# Reading a Minibinder Interface, One Change at a Time

The target is an amidohydrolase-related domain-containing protein from Candidatus Lokiarchaeota archaeon, and the chain shown may be only one domain of it.

Target sequence: MDKFGIDKSVIVSYNIKTAYGITLVTNDDIANLIKLHPNRLIGFAGIDPPASDAMEQLEYAISSLNLKGVKLVPPAQKFDISDKKYNPLWRKMVDNNVPLWTHGGHQESTGGAIAKYGHPLLIDEMAMRNEDLTIIIGHMGVPWFWDTFSVVVRHPNVYADISAHPDISRIDNFY

The binder is a minibinder of 67 residues.

Starting binder sequence: EITFDENFLKNYDDVEGLLLDVQDVFFDEKGKLKADVVVIYTKNGEIEAEYYLASRNKKNRLILEKQ

Every structure and every ranking described here was computed, not measured in a laboratory, so whether any of these designs really binds is unknown.

The site on the target has three parts. One is a strand, S9 to V12, with an open edge. Beside it is a helix that offers nonpolar I30, L33 and L36, along with acidic D29. The third is a loop from I22 to T26, which is mostly nonpolar. Charged residues sit among these surfaces, notably D7 and K71.

In the starting model, the binder laid its first strand along the target's strand. L18, L20 and V22 formed backbone-to-backbone hydrogen bonds there, while D21 made a salt bridge with the target's K71. F4 and L9 packed against the target's helix. V25, F27, L33, A35 and L62 covered the loop region, and R56 reached both the target's D29, through a salt bridge, and the backbone of its L24. Each candidate below was compared with the incumbent, the best design up to that point, and replaced it only if it ranked higher.

1. The first candidate carried D5N, a change in the loop near the binder's start. It ranked lower than the starting design, which stayed the incumbent. D5 had only grazed the target's L33 and L36, and N5 only grazed L33. The change removed a negative charge while keeping nearly the same size, but such slight contacts don't explain the drop. Elsewhere, the backbone pairing of L18 moved from the target's V10 to its S9, so the strand register near that end was modelled a little differently.

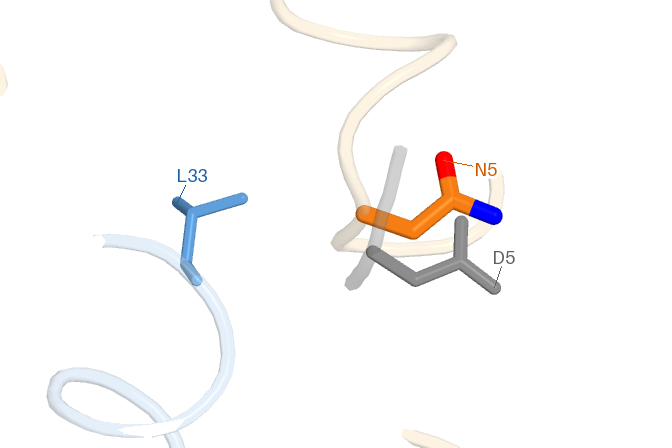
Close-up of D5N with the target's L33, showing the old side chain in gray, the new one in orange and the target's residue in blue. Throughout, dashed lines are the polar contacts of just the one model drawn; the text goes by what most predictions agree on, which may be fewer bonds.

2. The next candidate made the change L20F in the first strand, in the middle of the pairing with the target. The modelled interaction got stronger, and this design became the incumbent. F20 kept everything L20 had: backbone hydrogen bonds with the target's V10 and V12, and packing against its I11. The hydrogen bond from R56 to the backbone of the target's L24 disappeared. The contact list therefore shows no clear source for the gain, though the larger aromatic ring may cover more nonpolar surface around I11.

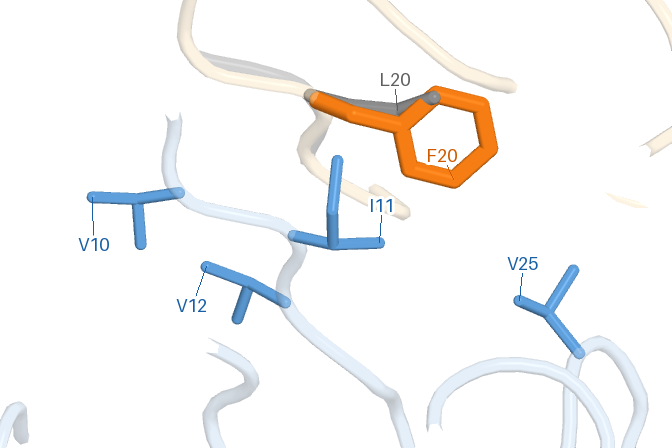
Close-up of L20F with the target's V10, I11, V12 and V25.

3. Three changes came together on the new incumbent: V22I and F27L in the first strand, and L62F in the last. This candidate ranked far lower and was dropped. In the incumbent, V22 packed on the target's Y14 and V25, F27 on its I22, and L62 on its L24, V25 and D29. The variant could not be placed reliably against the target, so it has no new contacts worth reading. All three swaps exchanged one nonpolar residue for another, which suggests that size and shape mattered somewhere, but not at which position.

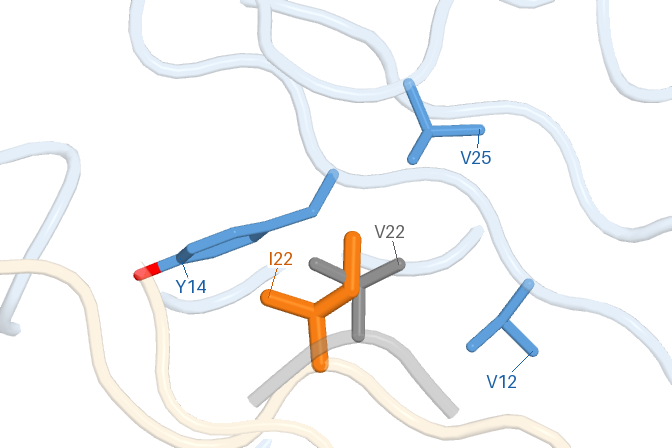
Close-up of V22I with the target's V12, Y14 and V25.

4. This candidate combined T3L, in the loop near the binder's start, with V25A and F27R in the first strand. The modelled interaction got much weaker, and the incumbent stayed. T3 had no steady contact with the target, and neither did L3. V25 had packed on the target's Y14, I22 and L24; A25 kept only a backbone hydrogen bond to Y14. F27 had packed on I22, whereas R27 lay against Y20. The whole pose shifted, and V22 and L62 lost packing too. Less nonpolar cover over the target's loop is a plausible cause, but three changes at once leave the blame undivided.

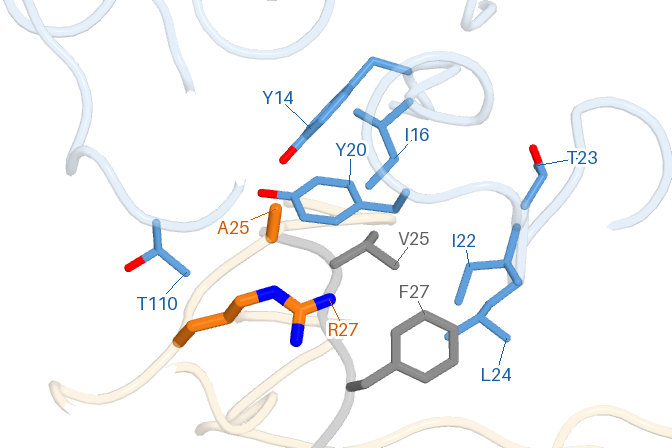
Close-up of V25A and F27R with the target's Y14, I16, Y20, I22, T23, L24 and T110.

5. L18K, just ahead of the first strand, was the only change here. It ranked far lower than the incumbent, which was kept. On paper the new contact looked attractive, because K18 formed a salt bridge with the target's D7. It also kept its packing on S9 and its backbone pairing with V10. The backbone hydrogen bond to S9 was lost, however, and so was F4's packing on the target's D29 and V22's on its Y14. The likely lesson is that one new charge pair did not repay the loss of a nonpolar side chain.

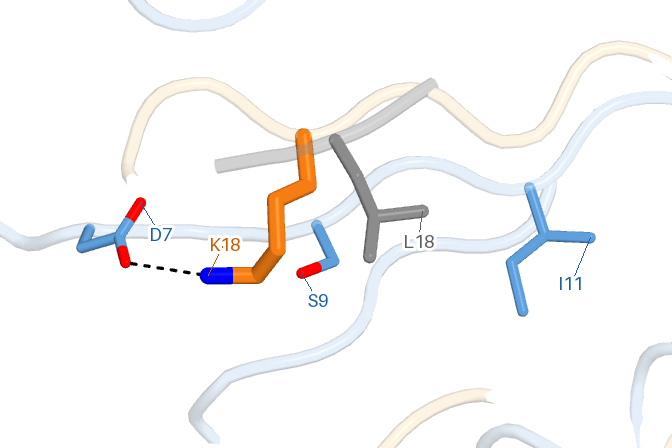
Close-up of L18K with the target's D7, S9 and I11.

6. V38I was a change in the second strand. It left the ranking about where it was, so the incumbent was retained. Neither V38 nor I38 had a steady contact with the target. One extra carbon on a nonpolar side chain that doesn't touch the partner would be expected to matter little.

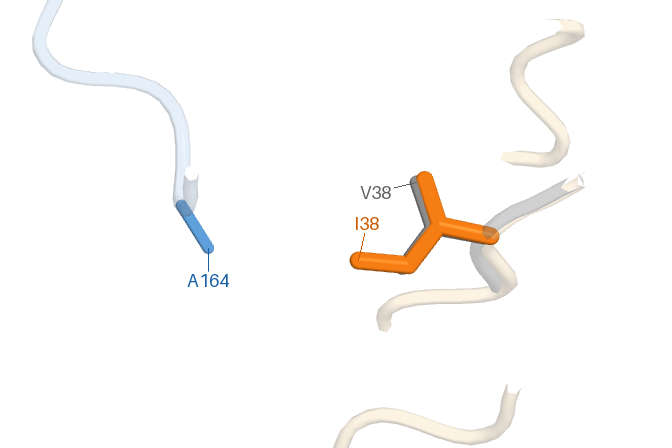
Close-up of V38I with the target's A164.

7. The next candidate tested V25A by itself. It ranked lower, and the incumbent remained in place. V25 had packed on the target's Y14, I22 and L24, while A25 came only loosely near Y14, I16 and Y20. R56 regained its hydrogen bond to the backbone of the target's L24, but this did not make up the difference. Alanine is probably too small to fill the space that valine occupied.

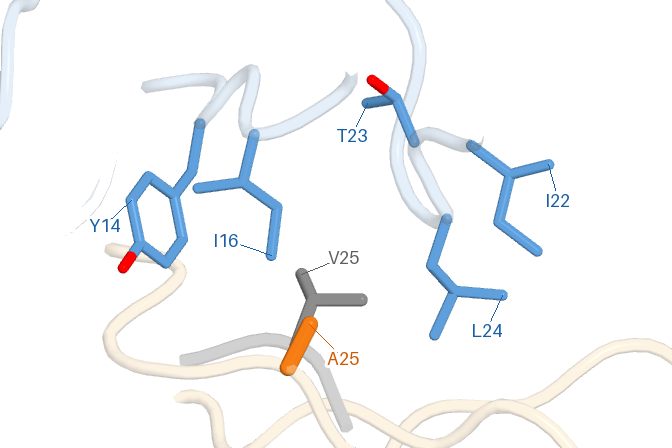
Close-up of V25A with the target's Y14, I16, I22, T23 and L24.

8. L9P fell in the binder's first helix, on the side facing the target's helix. The modelled interaction became much weaker, and the change was not carried forward. L9 had packed on the target's L33, L36 and L41; P9 packed on H37 and L41 instead. E6 lost its hydrogen bond to H37, and L62 no longer packed on D29. Two new hydrogen bonds, from the backbone of Y12 to R40 and from R56 to the backbone of L24, did not compensate. Proline's smaller side chain probably covers less of this greasy patch.

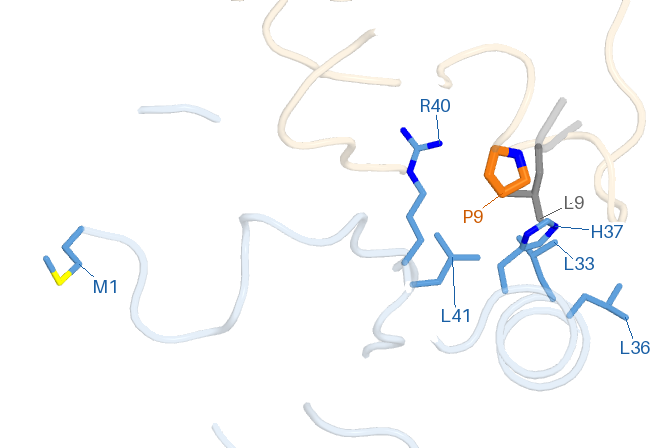
Close-up of L9P with the target's M1, L33, L36, H37, R40 and L41.

9. N57D altered a residue in the third strand, next to R56. The ranking was essentially unchanged, and the incumbent held its place. Position 57 had no steady contact with the target before or after. The added negative charge apparently had nothing close by on the target to attract or repel it.

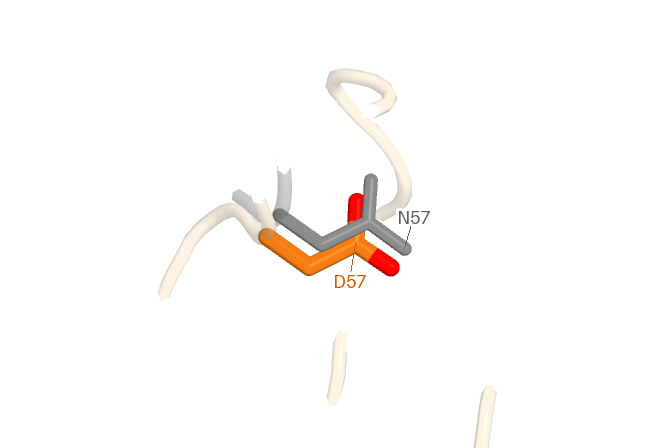
Close-up of N57D, with no target residue close enough to be drawn.

10. This candidate joined L9D in the first helix, V15I in the loop after it and V22E in the first strand. It ranked far below the incumbent and was set aside. L9 had packed on three target leucines, V15 had only brushed I6, and V22 had packed on Y14 and V25 while its backbone bonded to K71. A glutamate near that lysine might have seemed promising, yet the variant had no dependable placement, so no salt bridge can be claimed. Putting acidic groups where two nonpolar side chains had packed is a likely problem, although the trial cannot separate the three changes.

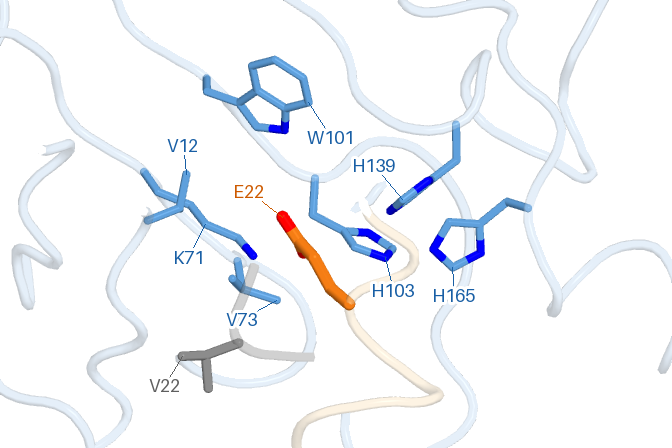
Close-up of V22E, with the variant laid onto the earlier design's pose and the target's V12, K71, V73, W101, H103, H139 and H165 drawn.

11. L18H returned to the position just before the first strand. The candidate ranked far lower, leaving the incumbent untouched. Its local contacts hardly looked poor: H18 kept the packing on the target's S9 and the backbone bonds to S9 and V10, and its side chain added another hydrogen bond to S9. A35 did lose its packing on L24. These contacts don't account for so large a drop, though histidine's greater polarity may suit this spot less well than leucine.

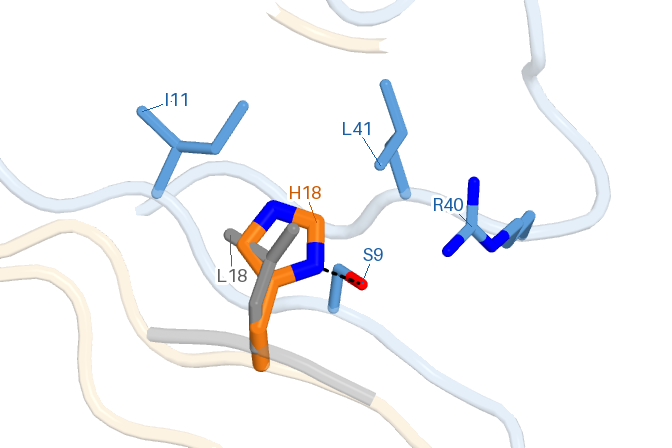
Close-up of L18H with the target's S9, I11, R40 and L41.

12. R56Q changed the third-strand residue that faced the target's D29. The modelled interaction weakened greatly, and the incumbent stayed. R56 had held a salt bridge with D29; Q56 packed on I22 and L24 instead. The pose shifted as well, costing E6 its hydrogen bond to H37 and L9 its packing on L36. Glutamine is polar but uncharged, so it could not replace the charge pair, which is the simplest reading of the loss.

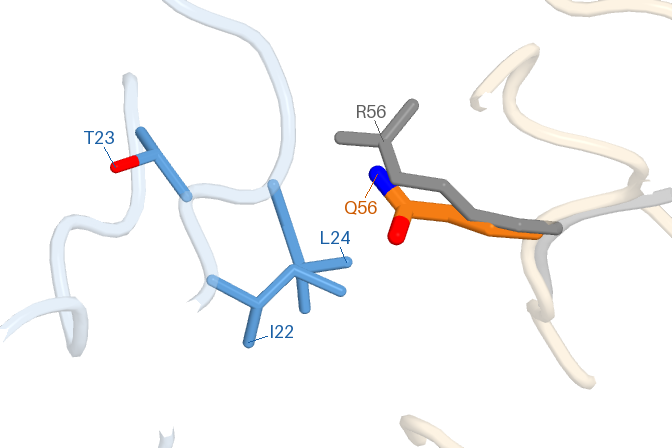
Close-up of R56Q, with the old binder laid onto the new pose and the target's I22, T23 and L24 drawn.

13. Three changes arrived together: F27R in the first strand, with V38I and I40T in the second. This candidate ranked higher and became the new incumbent. R27 only skimmed the target's I22, where F27 had packed. I38 still had no steady contact, and T40 came just within reach of H165. V22 also lost its backbone hydrogen bond to K71. The contacts therefore don't explain the improvement. V38I had made no difference alone, so F27R, I40T or some combination may be responsible, but nothing here isolates which.

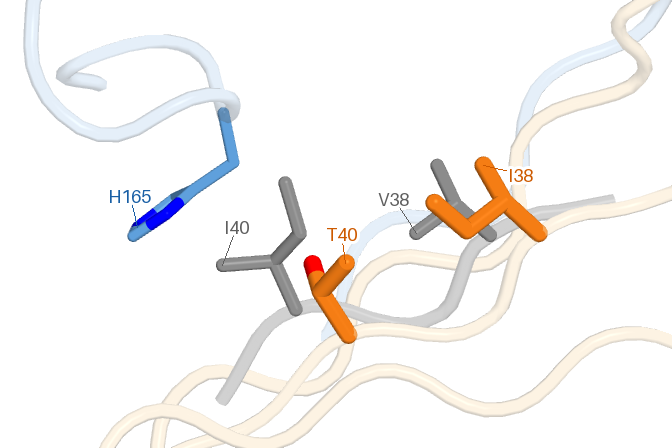
Close-up of I40T and V38I with the target's H165.

14. L18V was tried on the updated incumbent. It ranked lower, and leucine stayed at position 18. V18 kept the backbone pairing with the target's V10 but lost the side-chain packing on S9. F4, V22 and A35 each lost a packing contact as well. Gains elsewhere, including a salt bridge between D13 and the target's R40, did not offset this. Valine is nonpolar like leucine but smaller, so reach probably matters here along with greasiness.

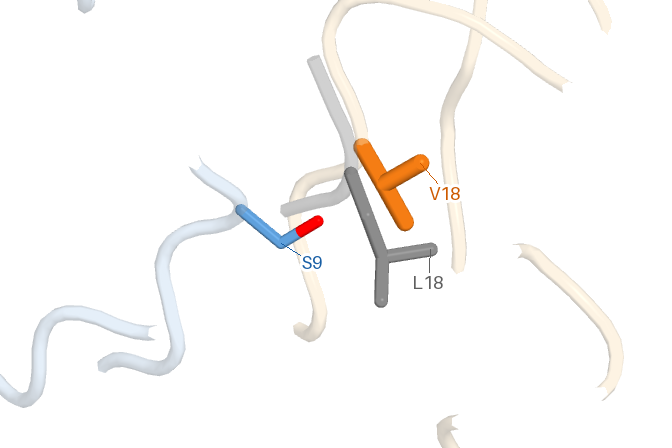
Close-up of L18V with the target's S9.

15. V25A appeared again, this time on the newer incumbent. The candidate ranked far lower and was rejected. As before, valine's packing on the target's Y14, I22 and L24 gave way to glancing contact, now with I16 and Y20. This time the pose shifted, and E6 lost both its hydrogen bond to H37 and its packing there. A54 gained contact with L24. The lost side-chain bulk again offers a reasonable explanation.

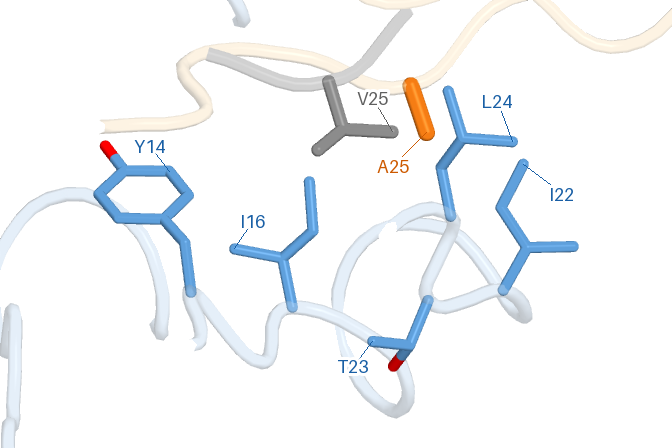
Close-up of V25A with the target's Y14, I16, I22, T23 and L24.

16. This candidate combined T3L in the early loop, Q23E in the first strand and L33P in the second. It ranked far below the incumbent, which was kept. Residue 3 again made no steady contact. Q23 had merely approached Y14 and Q107, while E23 formed a salt bridge with the target's K71, a lysine already paired with D21. P33 still packed on I22, as L33 had. E6 lost its contacts with H37, and L9 its packing on L41. The new charge pair did not rescue the design, and the contacts don't show which change did the damage.

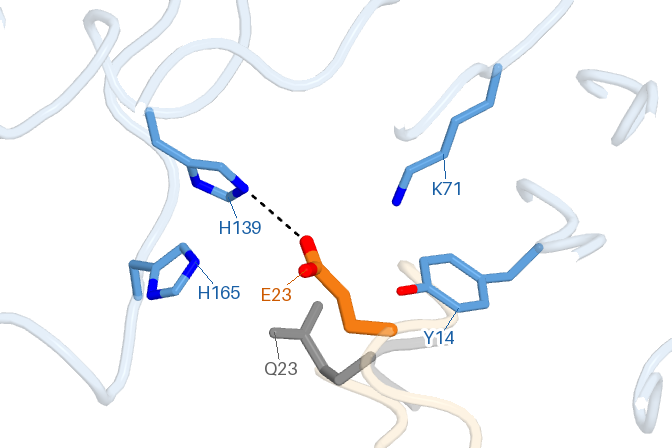
Close-up of Q23E with the target's Y14, K71, H139 and H165.

17. F4Y in the early loop, L18V before the first strand and L19K at the start of that strand were made together. The modelled interaction got much weaker, and the incumbent kept its place. Y4 packed only on the target's L33, whereas F4 had also covered D29 and I30. V18 again lost its packing on S9. L19 had packed on V10, W101, A164 and H165; K19 instead made a salt bridge with D161 and a hydrogen bond to S163. Trading nonpolar cover for polar contacts probably hurt, but L18V had already lowered the ranking alone, and the shares of the other two are unknown.

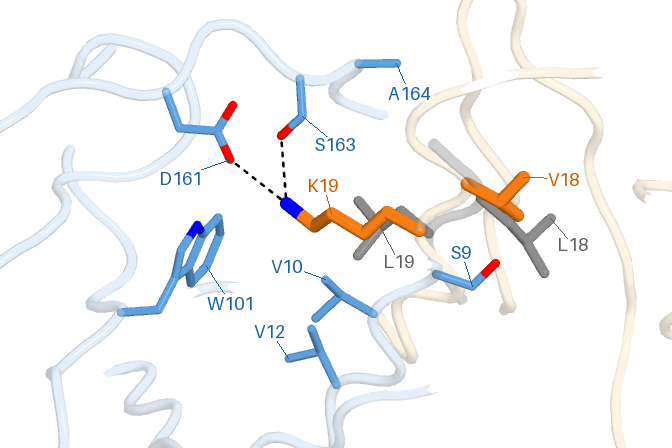
Close-up of L19K and L18V with the target's S9, V10, V12, W101, D161, S163 and A164.

The last incumbent was therefore the best design overall. It differed from the start by L20F, F27R, V38I and I40T, and it ranked far higher than the starting design.

Final binder sequence: EITFDENFLKNYDDVEGLLFDVQDVFRDEKGKLKADVIVTYTKNGEIEAEYYLASRNKKNRLILEKQ

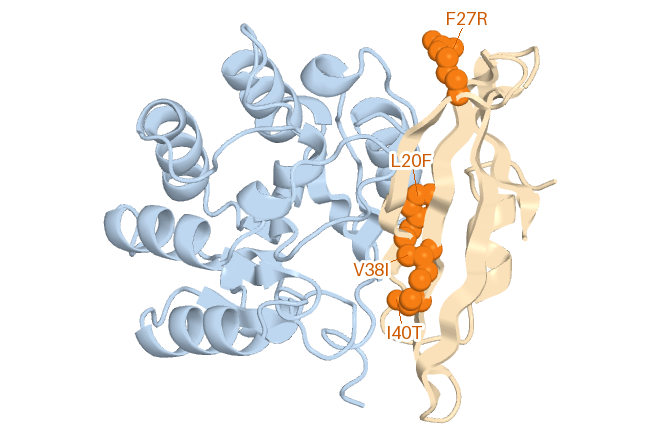
The whole final complex, with the target in pale blue, the binder in pale orange and the side chains that differ from the start as orange spheres.

What this target wants, as far as the predictions go, is a nonpolar strand laid along its own S9 to V12 strand, with a few well-placed charges around it. Position 18 gave the clearest lesson: leucine ranked above lysine, histidine and valine, so the models favor a side chain that is both nonpolar and long enough. At position 20, phenylalanine was favored over leucine. Position 25 needs at least valine's bulk against the target's Y14, I22 and L24, since alanine alone ranked lower on two different backgrounds.

Against the target's helix, the predictions favor leucine at position 9. Proline there was strongly disfavored, and aspartate failed only in company with other changes. At position 56, arginine was favored over glutamine, consistent with a need for positive charge opposite the target's D29. D5 also seems worth keeping, though its contacts don't say why.

Other positions call for more caution. F4, L19, V22, L33 and L62 all contact the target in the final model, but their replacements were tried only in groups, so keeping them nonpolar is sensible rather than proven. The benefit of R27 and T40 is likewise shared and unassigned. Positions 38 and 57, which lack steady contact, tolerated the single changes tried.

The habit most worth avoiding is giving up nonpolar cover for an appealing new polar contact. K18 with D7, H18 with S9 and, in a mixed candidate, K19 with D161 all gained such a contact while the predicted binding weakened. A new salt bridge or hydrogen bond is best judged by what was given up to make it.